The target is a barstar domain-containing protein from Snodgrassella, named for the inhibitor of the ribonuclease barnase. Its binding site spans helices and loops, mixing acidic side chains with exposed hydrophobic ones. The binder is a 113-residue nanobody (VHH).

Target sequence: MELKTITLDLSNIKDLDSLYNELSLLFGFPDFCGKNVNALIDCMSGVRFPEEGMTKVNICRDECFMLEIKGLCDAPNEIKNTIIFVIECVNERYLIDKMNPAFLLHLIR

Starting binder: DVQLVESGGGLVQPGGSLRLSCAASESISRLRRLAWYRQGPGEQRELVAVILMSLVTYYADSVKGRFTISRDNAKNMVYLLMSNLRPEDTAVYYCNRGNSPPWGQGTQVTVSS

Modelled complex:
Amino acid sequence: MELKTITLDLSNIKDLDSLYNELSLLFGFPDFCGKNVNALIDCMSGVRFPEEGMTKVNICRDECFMLEIKGLCDAPNEIKNTIIFVIECVNERYLIDKMNPAFLLHLIR
Amino acid sequence: DVQLVESGGGLVQPGGSLRLSCAASESISRLRRLAWYRQGPGEQRELVAVILMSLVTYYADSVKGRFTISRDNAKNMVYLLMSNLRPEDTAVYYCNRGNSPPWGQGTQVTVSS
């Protein structure tokens, strides 16, 4: 299983809007993707389904993102909880589809 | 491999309403995105409405407040309820799980002026 590394730097992420914007830039969400947790889960669930057009940054079925998270320890609780919840929901969707998790977390300072 | 078949089009007067249907050959409950597109005479196909797996929706500015997209996962159906129709809404309407082939035959909506 190959890993594709993407870094999410939380050093300047102060609220949910900033988090949504950064993830949209990292993964290339469509312009219609709303700024809410459910839309975020829907968009990130599409990383193995480029034909659905939910992300411009994709992985194959046999690949996994290593999501490096910089600065999680000092991030606001709402940001921490949202990231963990979204990743858990996305990986659960893949488990239901009998696929390996799409995201592995690598916490760095 | 999901076949999507559009129906429910027709001739309608300005200000009228119409409900389009999209029947899927397989379960749609796991599809992350379902959308309606339209193509008017001599125009490019354009996005009209999107409904996501979580039921979050998006509408093109030209149809906001007049059109409503919905999905019924139990029946494998997607709907587009169109209200206050205008001549500019005249087009072939297509249902799609993305913005890519295969496209269905579509369903014609004609709003008489």

All structures and outcomes here are computed predictions, not experimental measurements. Residues are numbered sequentially along each chain, without an antibody numbering scheme.

At the start, the binder's CDR1 arginines R30 and R32 form salt bridges to the target, while CDR2 lies against target F32, N38, D42, M54 and R93. Each round edits the parent sequence, the best design so far, and only an improvement replaces it.

## Round 1: R33→Y and M53→Y

With R33→Y and M53→Y, predicted binding deteriorates sharply versus the parent sequence. Binder R33 in CDR1 rests against target F32 and M54, and binder M53 in CDR2 against target R93. The variant cannot be placed reliably. Rigid rings may fit poorly where flexible chains sat, though either edit could be responsible.

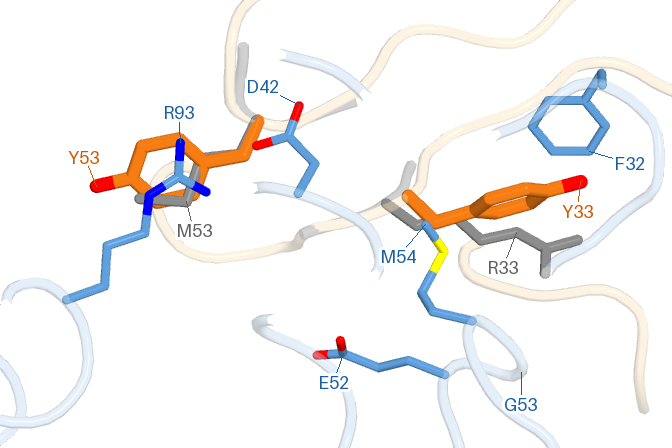
R33→Y and M53→Y near target F32, M54 and R93, with old side chains gray, new ones orange and target residues blue. These views use one predicted model apiece and draw its polar contacts as dashes; the text counts only contacts that most of the models share.

## Round 2: V56→I and G98→S

The binder with V56→I and G98→S is a far weaker predicted hit than the parent sequence. Binder V56 in CDR2 only grazes target N36 and N38, as G98 in CDR3 does target E51 and E52. Such light contacts do not explain why these small additions leave no dependable binding mode.

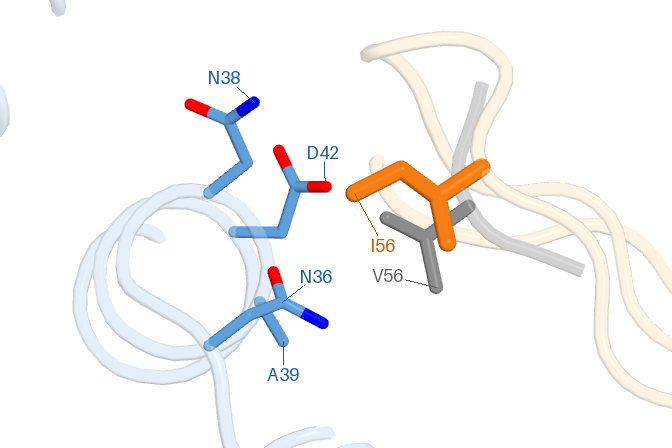
V56→I beside target N36, N38, A39 and D42.

## Round 3: S54→E and Y58→L

Together, S54→E and Y58→L likely disfavor complex formation strongly. In CDR2, binder S54 hydrogen-bonds to target D42 through both side chain and backbone, and Y58 leans on target F32. No convincing complex emerges. Glutamate would put a negative charge beside D42, while leucine removes an aromatic partner for F32.

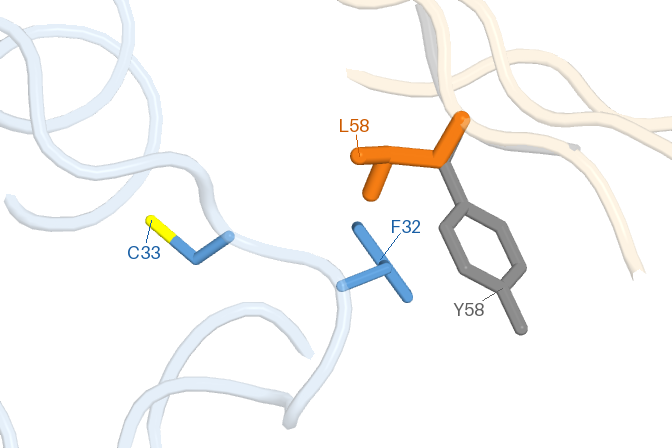
Y58→L near target F32 and C33, with the variant laid onto the earlier design's pose.

## Round 4: R32→N and Y58→I

After R32→N and Y58→I, predicted binding falls far below that of the parent sequence. Binder R32 forms salt bridges with target E52 and D97, hydrogen-bonds to the backbone of target S45 and lies along target F49. Asparagine has neither its charge nor its reach, and isoleucine takes away the binder ring beside target F32. The variant's placement is uncertain.

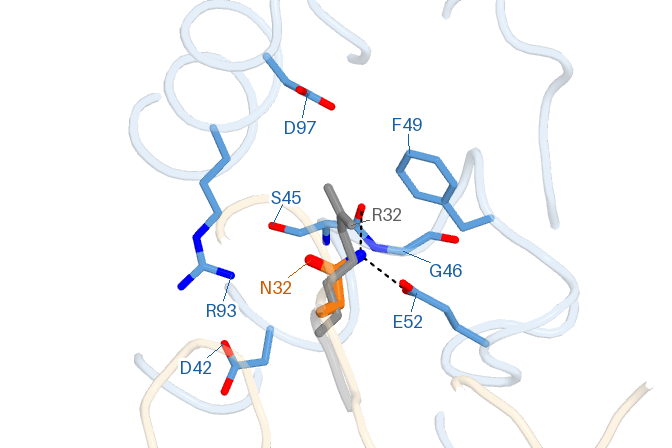
R32→N among target S45, F49, E52 and D97.

## Round 5: R32→N and V50→M

The binder carrying R32→N and V50→M is a much weaker hit in the prediction. Binder V50 in CDR2 touches target F32, where a longer methionine might crowd the ring. Again there is no reliable pose. Sharing R32→N with round 4 casts suspicion on the lost arginine without isolating it.

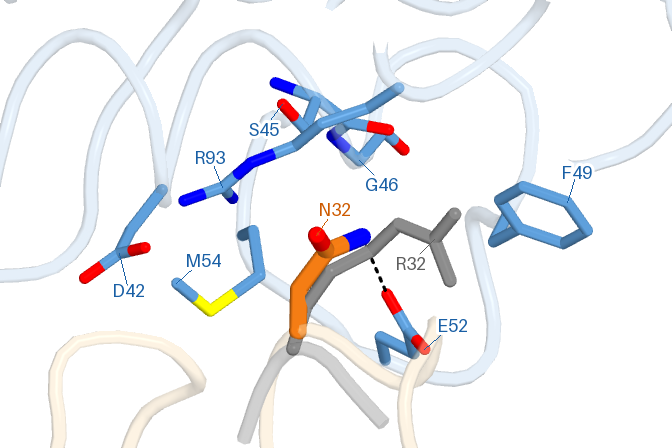
R32→N near target S45, F49, E52 and M54.

## Round 6: S54→V and G98→P

S54→V with G98→P likely works heavily against complex formation. Valine lacks the hydroxyl that binder S54 offers target D42, and proline restricts the CDR3 backbone near target E51 and E52. Either could explain why the binder finds no clear position on the target.

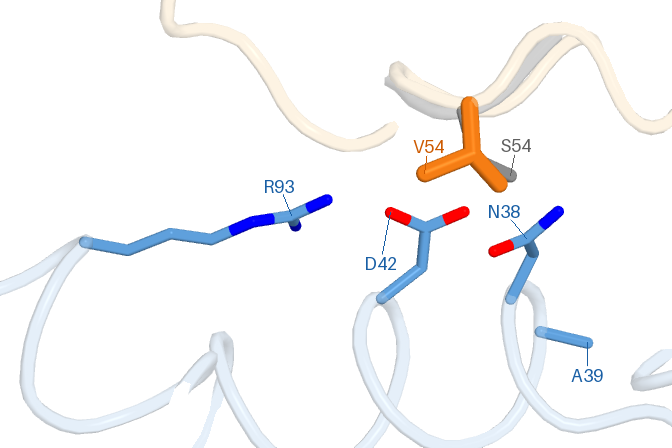
S54→V near target N38, A39 and D42, with the variant overlaid on the earlier design's pose.

## Round 7: R30→G and S100→K

With R30→G and S100→K, modelled binding deteriorates severely. Binder R30 pairs with target D97, lies against target I96 and hydrogen-bonds to the backbone of target R93. Glycine removes that whole side chain. Binder S100 in CDR3 only brushes target E51, and a lysine there, although opposite in charge to E51, does not secure a trustworthy pose.

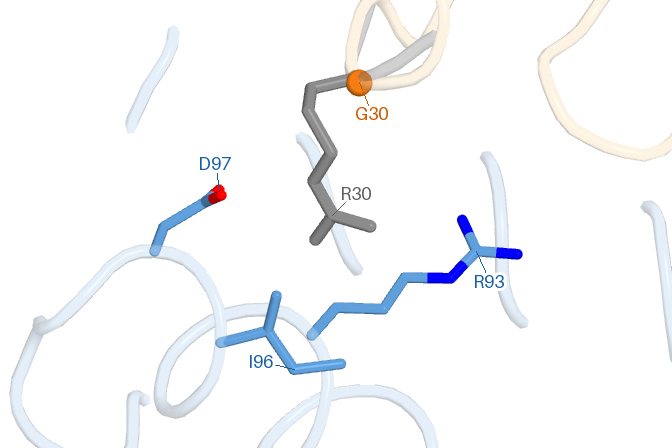
R30→G beside target R93, I96 and D97.

## Round 8: V50→L and Y58→F

The binder with V50→L and Y58→F is predicted to be a far weaker hit than the parent sequence. Both positions border target F32, and both edits are conservative, yet the complex cannot be modelled with confidence. Leucine's extra bulk or the missing tyrosine hydroxyl may matter, but the contacts do not settle which.

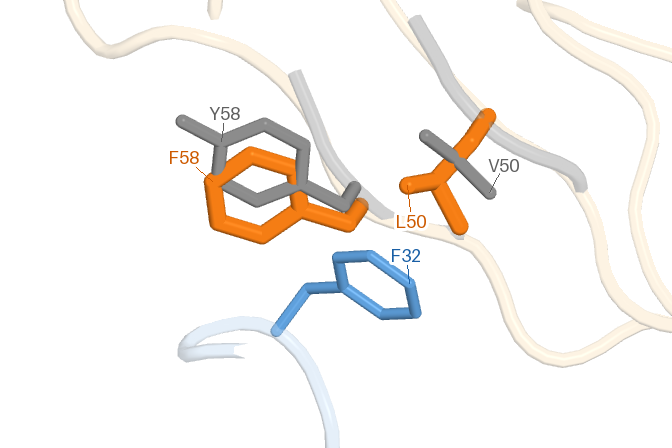
Y58→F and V50→L around target F32.

## Round 9: R97→K and S100→G

R97→K with S100→G likely favors complex formation, and this variant becomes the parent sequence. Binder K97 in CDR3 keeps the positive charge and, like the arginine, only skims target E51 and E52. Binder G100 gives up serine's faint contact with E51. The contacts do not explain the gain, although glycine may let the loop settle more comfortably.

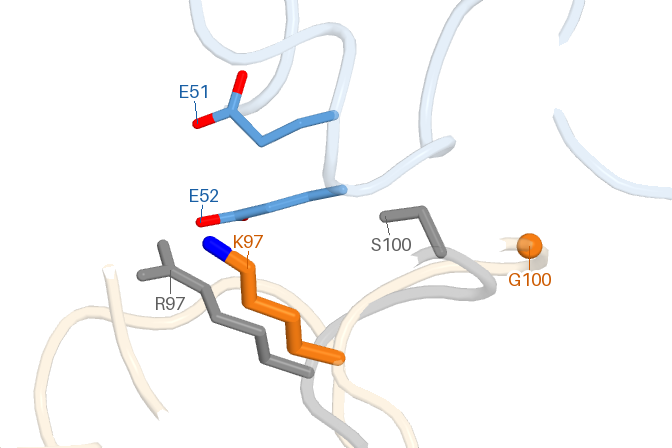
R97→K and S100→G near target E51 and E52.

## Round 10: V50→A and G98→Y

With V50→A and G98→Y, predicted binding deteriorates versus the new parent sequence. Binder Y98 settles against target E51, and binder N99 gains a backbone-to-backbone hydrogen bond with it. However, binder A50, R33 and framework L47 all lose touch with target F32, and binder R32 loses a backbone hydrogen bond to target E52. Uncovering F32 plausibly outweighs the CDR3 gains.

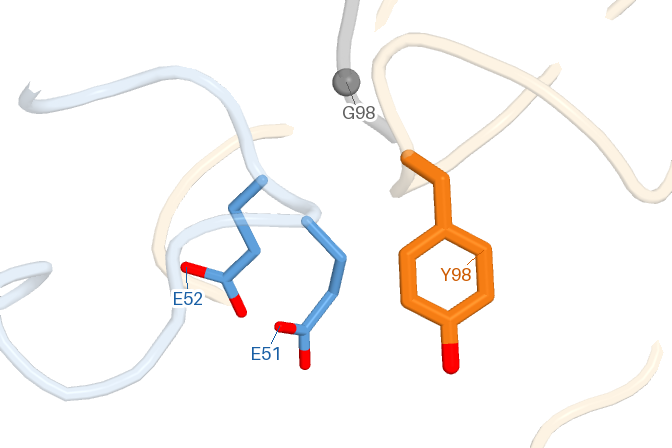
G98→Y beside target E51 and E52.

## Round 11: R30→N and V50→H

The binder bearing R30→N and V50→H is a much weaker predicted hit, with no credible pose. Asparagine cannot reproduce binder R30's salt bridge to target D97. Histidine brings a larger, polar ring to the spot where binder V50 meets hydrophobic target F32. Both are plausible costs.

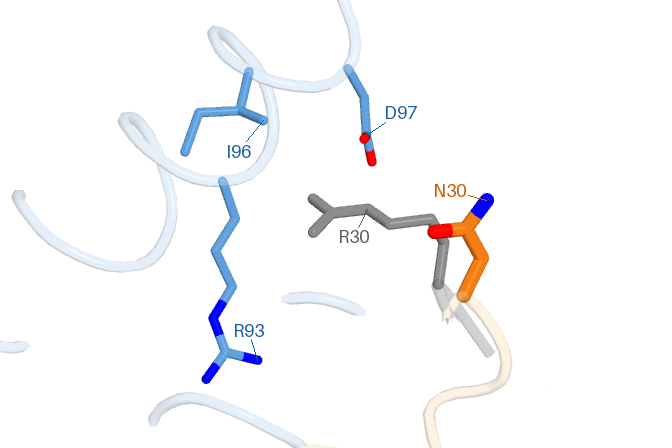
R30→N near target R93, I96 and D97.

## Round 12: M53→Q and L55→G

M53→Q with L55→G likely disfavors complex formation. Binder Q53 keeps methionine's contact with target R93 and adds a hydrogen bond to it, but binder R30 loses its bond to the R93 backbone. Binder position 55 has no lasting target contact before or after, although glycine could loosen CDR2. The new hydrogen bond brings no net benefit in this pairing.

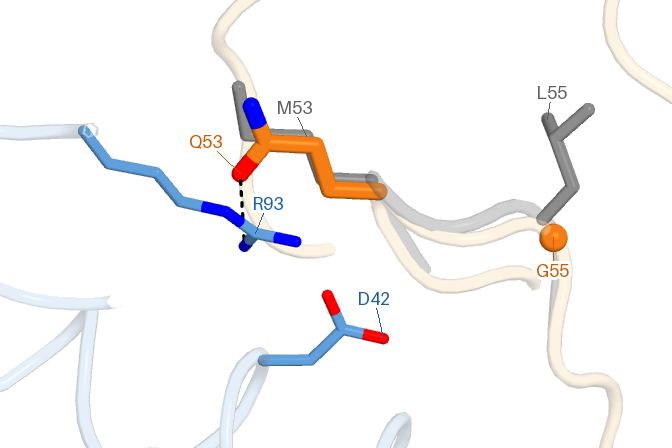
M53→Q and L55→G near target D42 and R93.

## Round 13: Y58→K and K97→R

After Y58→K and K97→R, computed binding is poorer than for the parent sequence. Binder K58 still lies against target F32, and the restored binder R97 now forms a salt bridge with target E52. Lysine may cover F32 less well than tyrosine, or undoing part of round 9 may carry a cost despite the added ion pair.

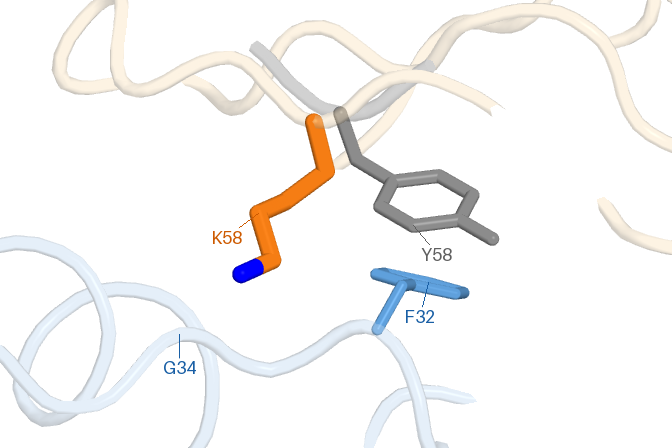
Y58→K beside target F32 and G34.

## Round 14: L52→I and M53→S

The binder with L52→I and M53→S is a far weaker hit by prediction, and its pose is unresolved. Binder L52 in CDR2 sits against target D42 and M54. Isoleucine branches closer to the backbone and may fill that space differently, while serine offers target R93 much less surface than binder M53 does.

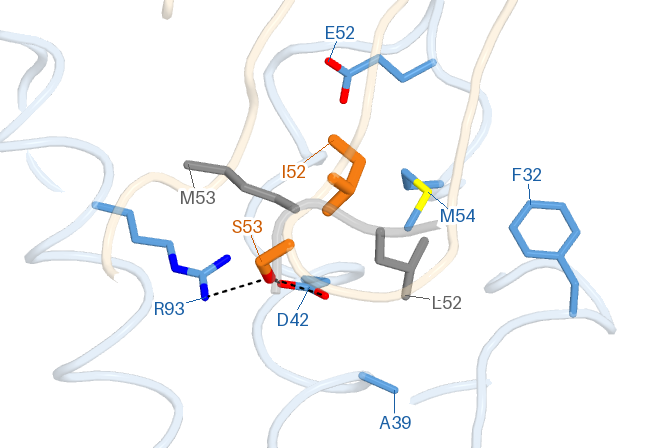
L52→I and M53→S near target F32, D42, M54 and R93.

## Round 15: L31→K and V56→N

L31→K with V56→N likely makes complex formation less favorable. Binder K31 in CDR1 stays at the fringe of target E52, as leucine does, and binder N56 turns a glancing contact into a hydrogen bond with target N36. Meanwhile binder R32 loses its salt bridge and backbone hydrogen bond to E52, which may be the greater loss.

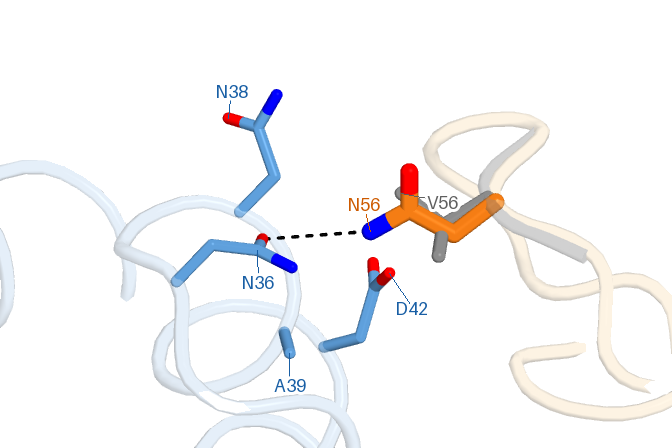
V56→N beside target N36, N38, A39 and D42.

## Round 16: L52→F and G98→T

With L52→F and G98→T, predicted binding improves greatly, and this variant becomes the parent sequence. Binder F52 retains leucine's contacts with target D42 and M54 and also reaches target F32, suggesting that the ring fills the hydrophobic patch better. Binder T98 rests on target E51, and binder N99 gains a backbone-to-backbone hydrogen bond to E51.

Elsewhere, binder R32 gains contact with target M54 and binder S54 with target N38. Binder R33 leaves target F32, and R32 gives up its backbone hydrogen bond to target E52. The CDR3 gains echo round 10, but here binder V50 stays against F32. Neither edit can take sole credit.

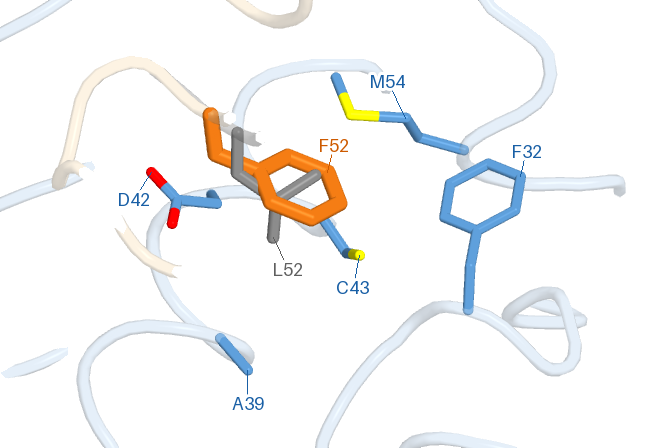
L52→F among target F32, D42, C43 and M54.

## Round 17: R30→V and R32→I

The binder with R30→V and R32→I is predicted to be a much weaker hit than the new parent sequence. There, binder R30 pairs with target D97, and binder R32 with target E52 while lying across target S45, F49 and M54. Short hydrophobic side chains cannot supply these salt bridges, which may be why no stable placement is found.

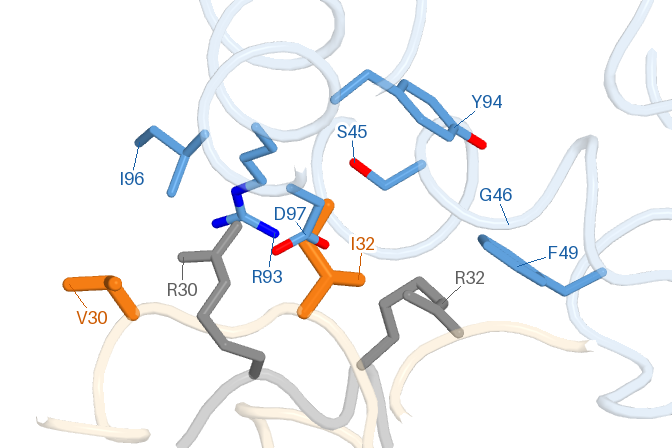
R32→I and R30→V near target S45, F49, R93, I96 and D97.

## Round 18: R30→G and F52→L

R30→G with F52→L likely disfavors complex formation by a wide margin. The binder loses its arginine at target D97 and its ring between target F32, D42 and M54, leaving the pose in doubt. Earlier parent sequences dock with leucine at position 52, so the missing arginine is the stronger suspect.

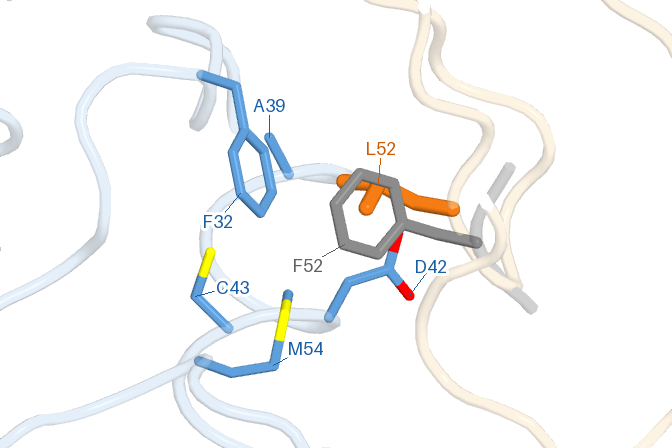
F52→L among target F32, D42, C43 and M54.

## What the predictions favor

The best design is the round 16 variant, carrying L52→F, R97→K, G98→T and S100→G. Its modelled interface is confident, and its predicted binding is far better than the starting binder's.

Final binder: DVQLVESGGGLVQPGGSLRLSCAASESISRLRRLAWYRQGPGEQRELVAVIFMSLVTYYADSVKGRFTISRDNAKNMVYLLMSNLRPEDTAVYYCNKTNGPPWGQGTQVTVSS

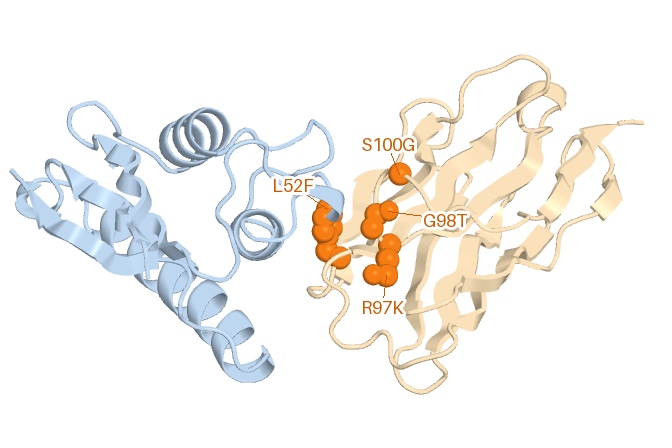
The final complex, with the target pale blue, the binder pale orange and side chains that differ from the start as orange spheres.

Because every round pairs edits, preferences at single positions are inferences. The predictions favor long, positively charged side chains in CDR1, with binder R30 reaching target D97 and R32 reaching target E52. Binder R33 adds a hydrogen bond to the E52 backbone.

They also favor close hydrophobic cover for target F32, supplied by binder L47, a compact V50, and aromatic F52 and Y58. A small hydrogen-bond donor, binder S54, suits target D42, and flexible binder M53 suits target R93. In CDR3, binder T98 and the N99 backbone engage target E51, alongside K97 and G100.

The changes to avoid are replacing binder R30 or R32 with short neutral residues, resizing V50, substituting Y58, and putting an acidic or nonpolar residue at binder position 54. New hydrogen bonds or salt bridges are not enough by themselves, especially when established contacts are lost in exchange.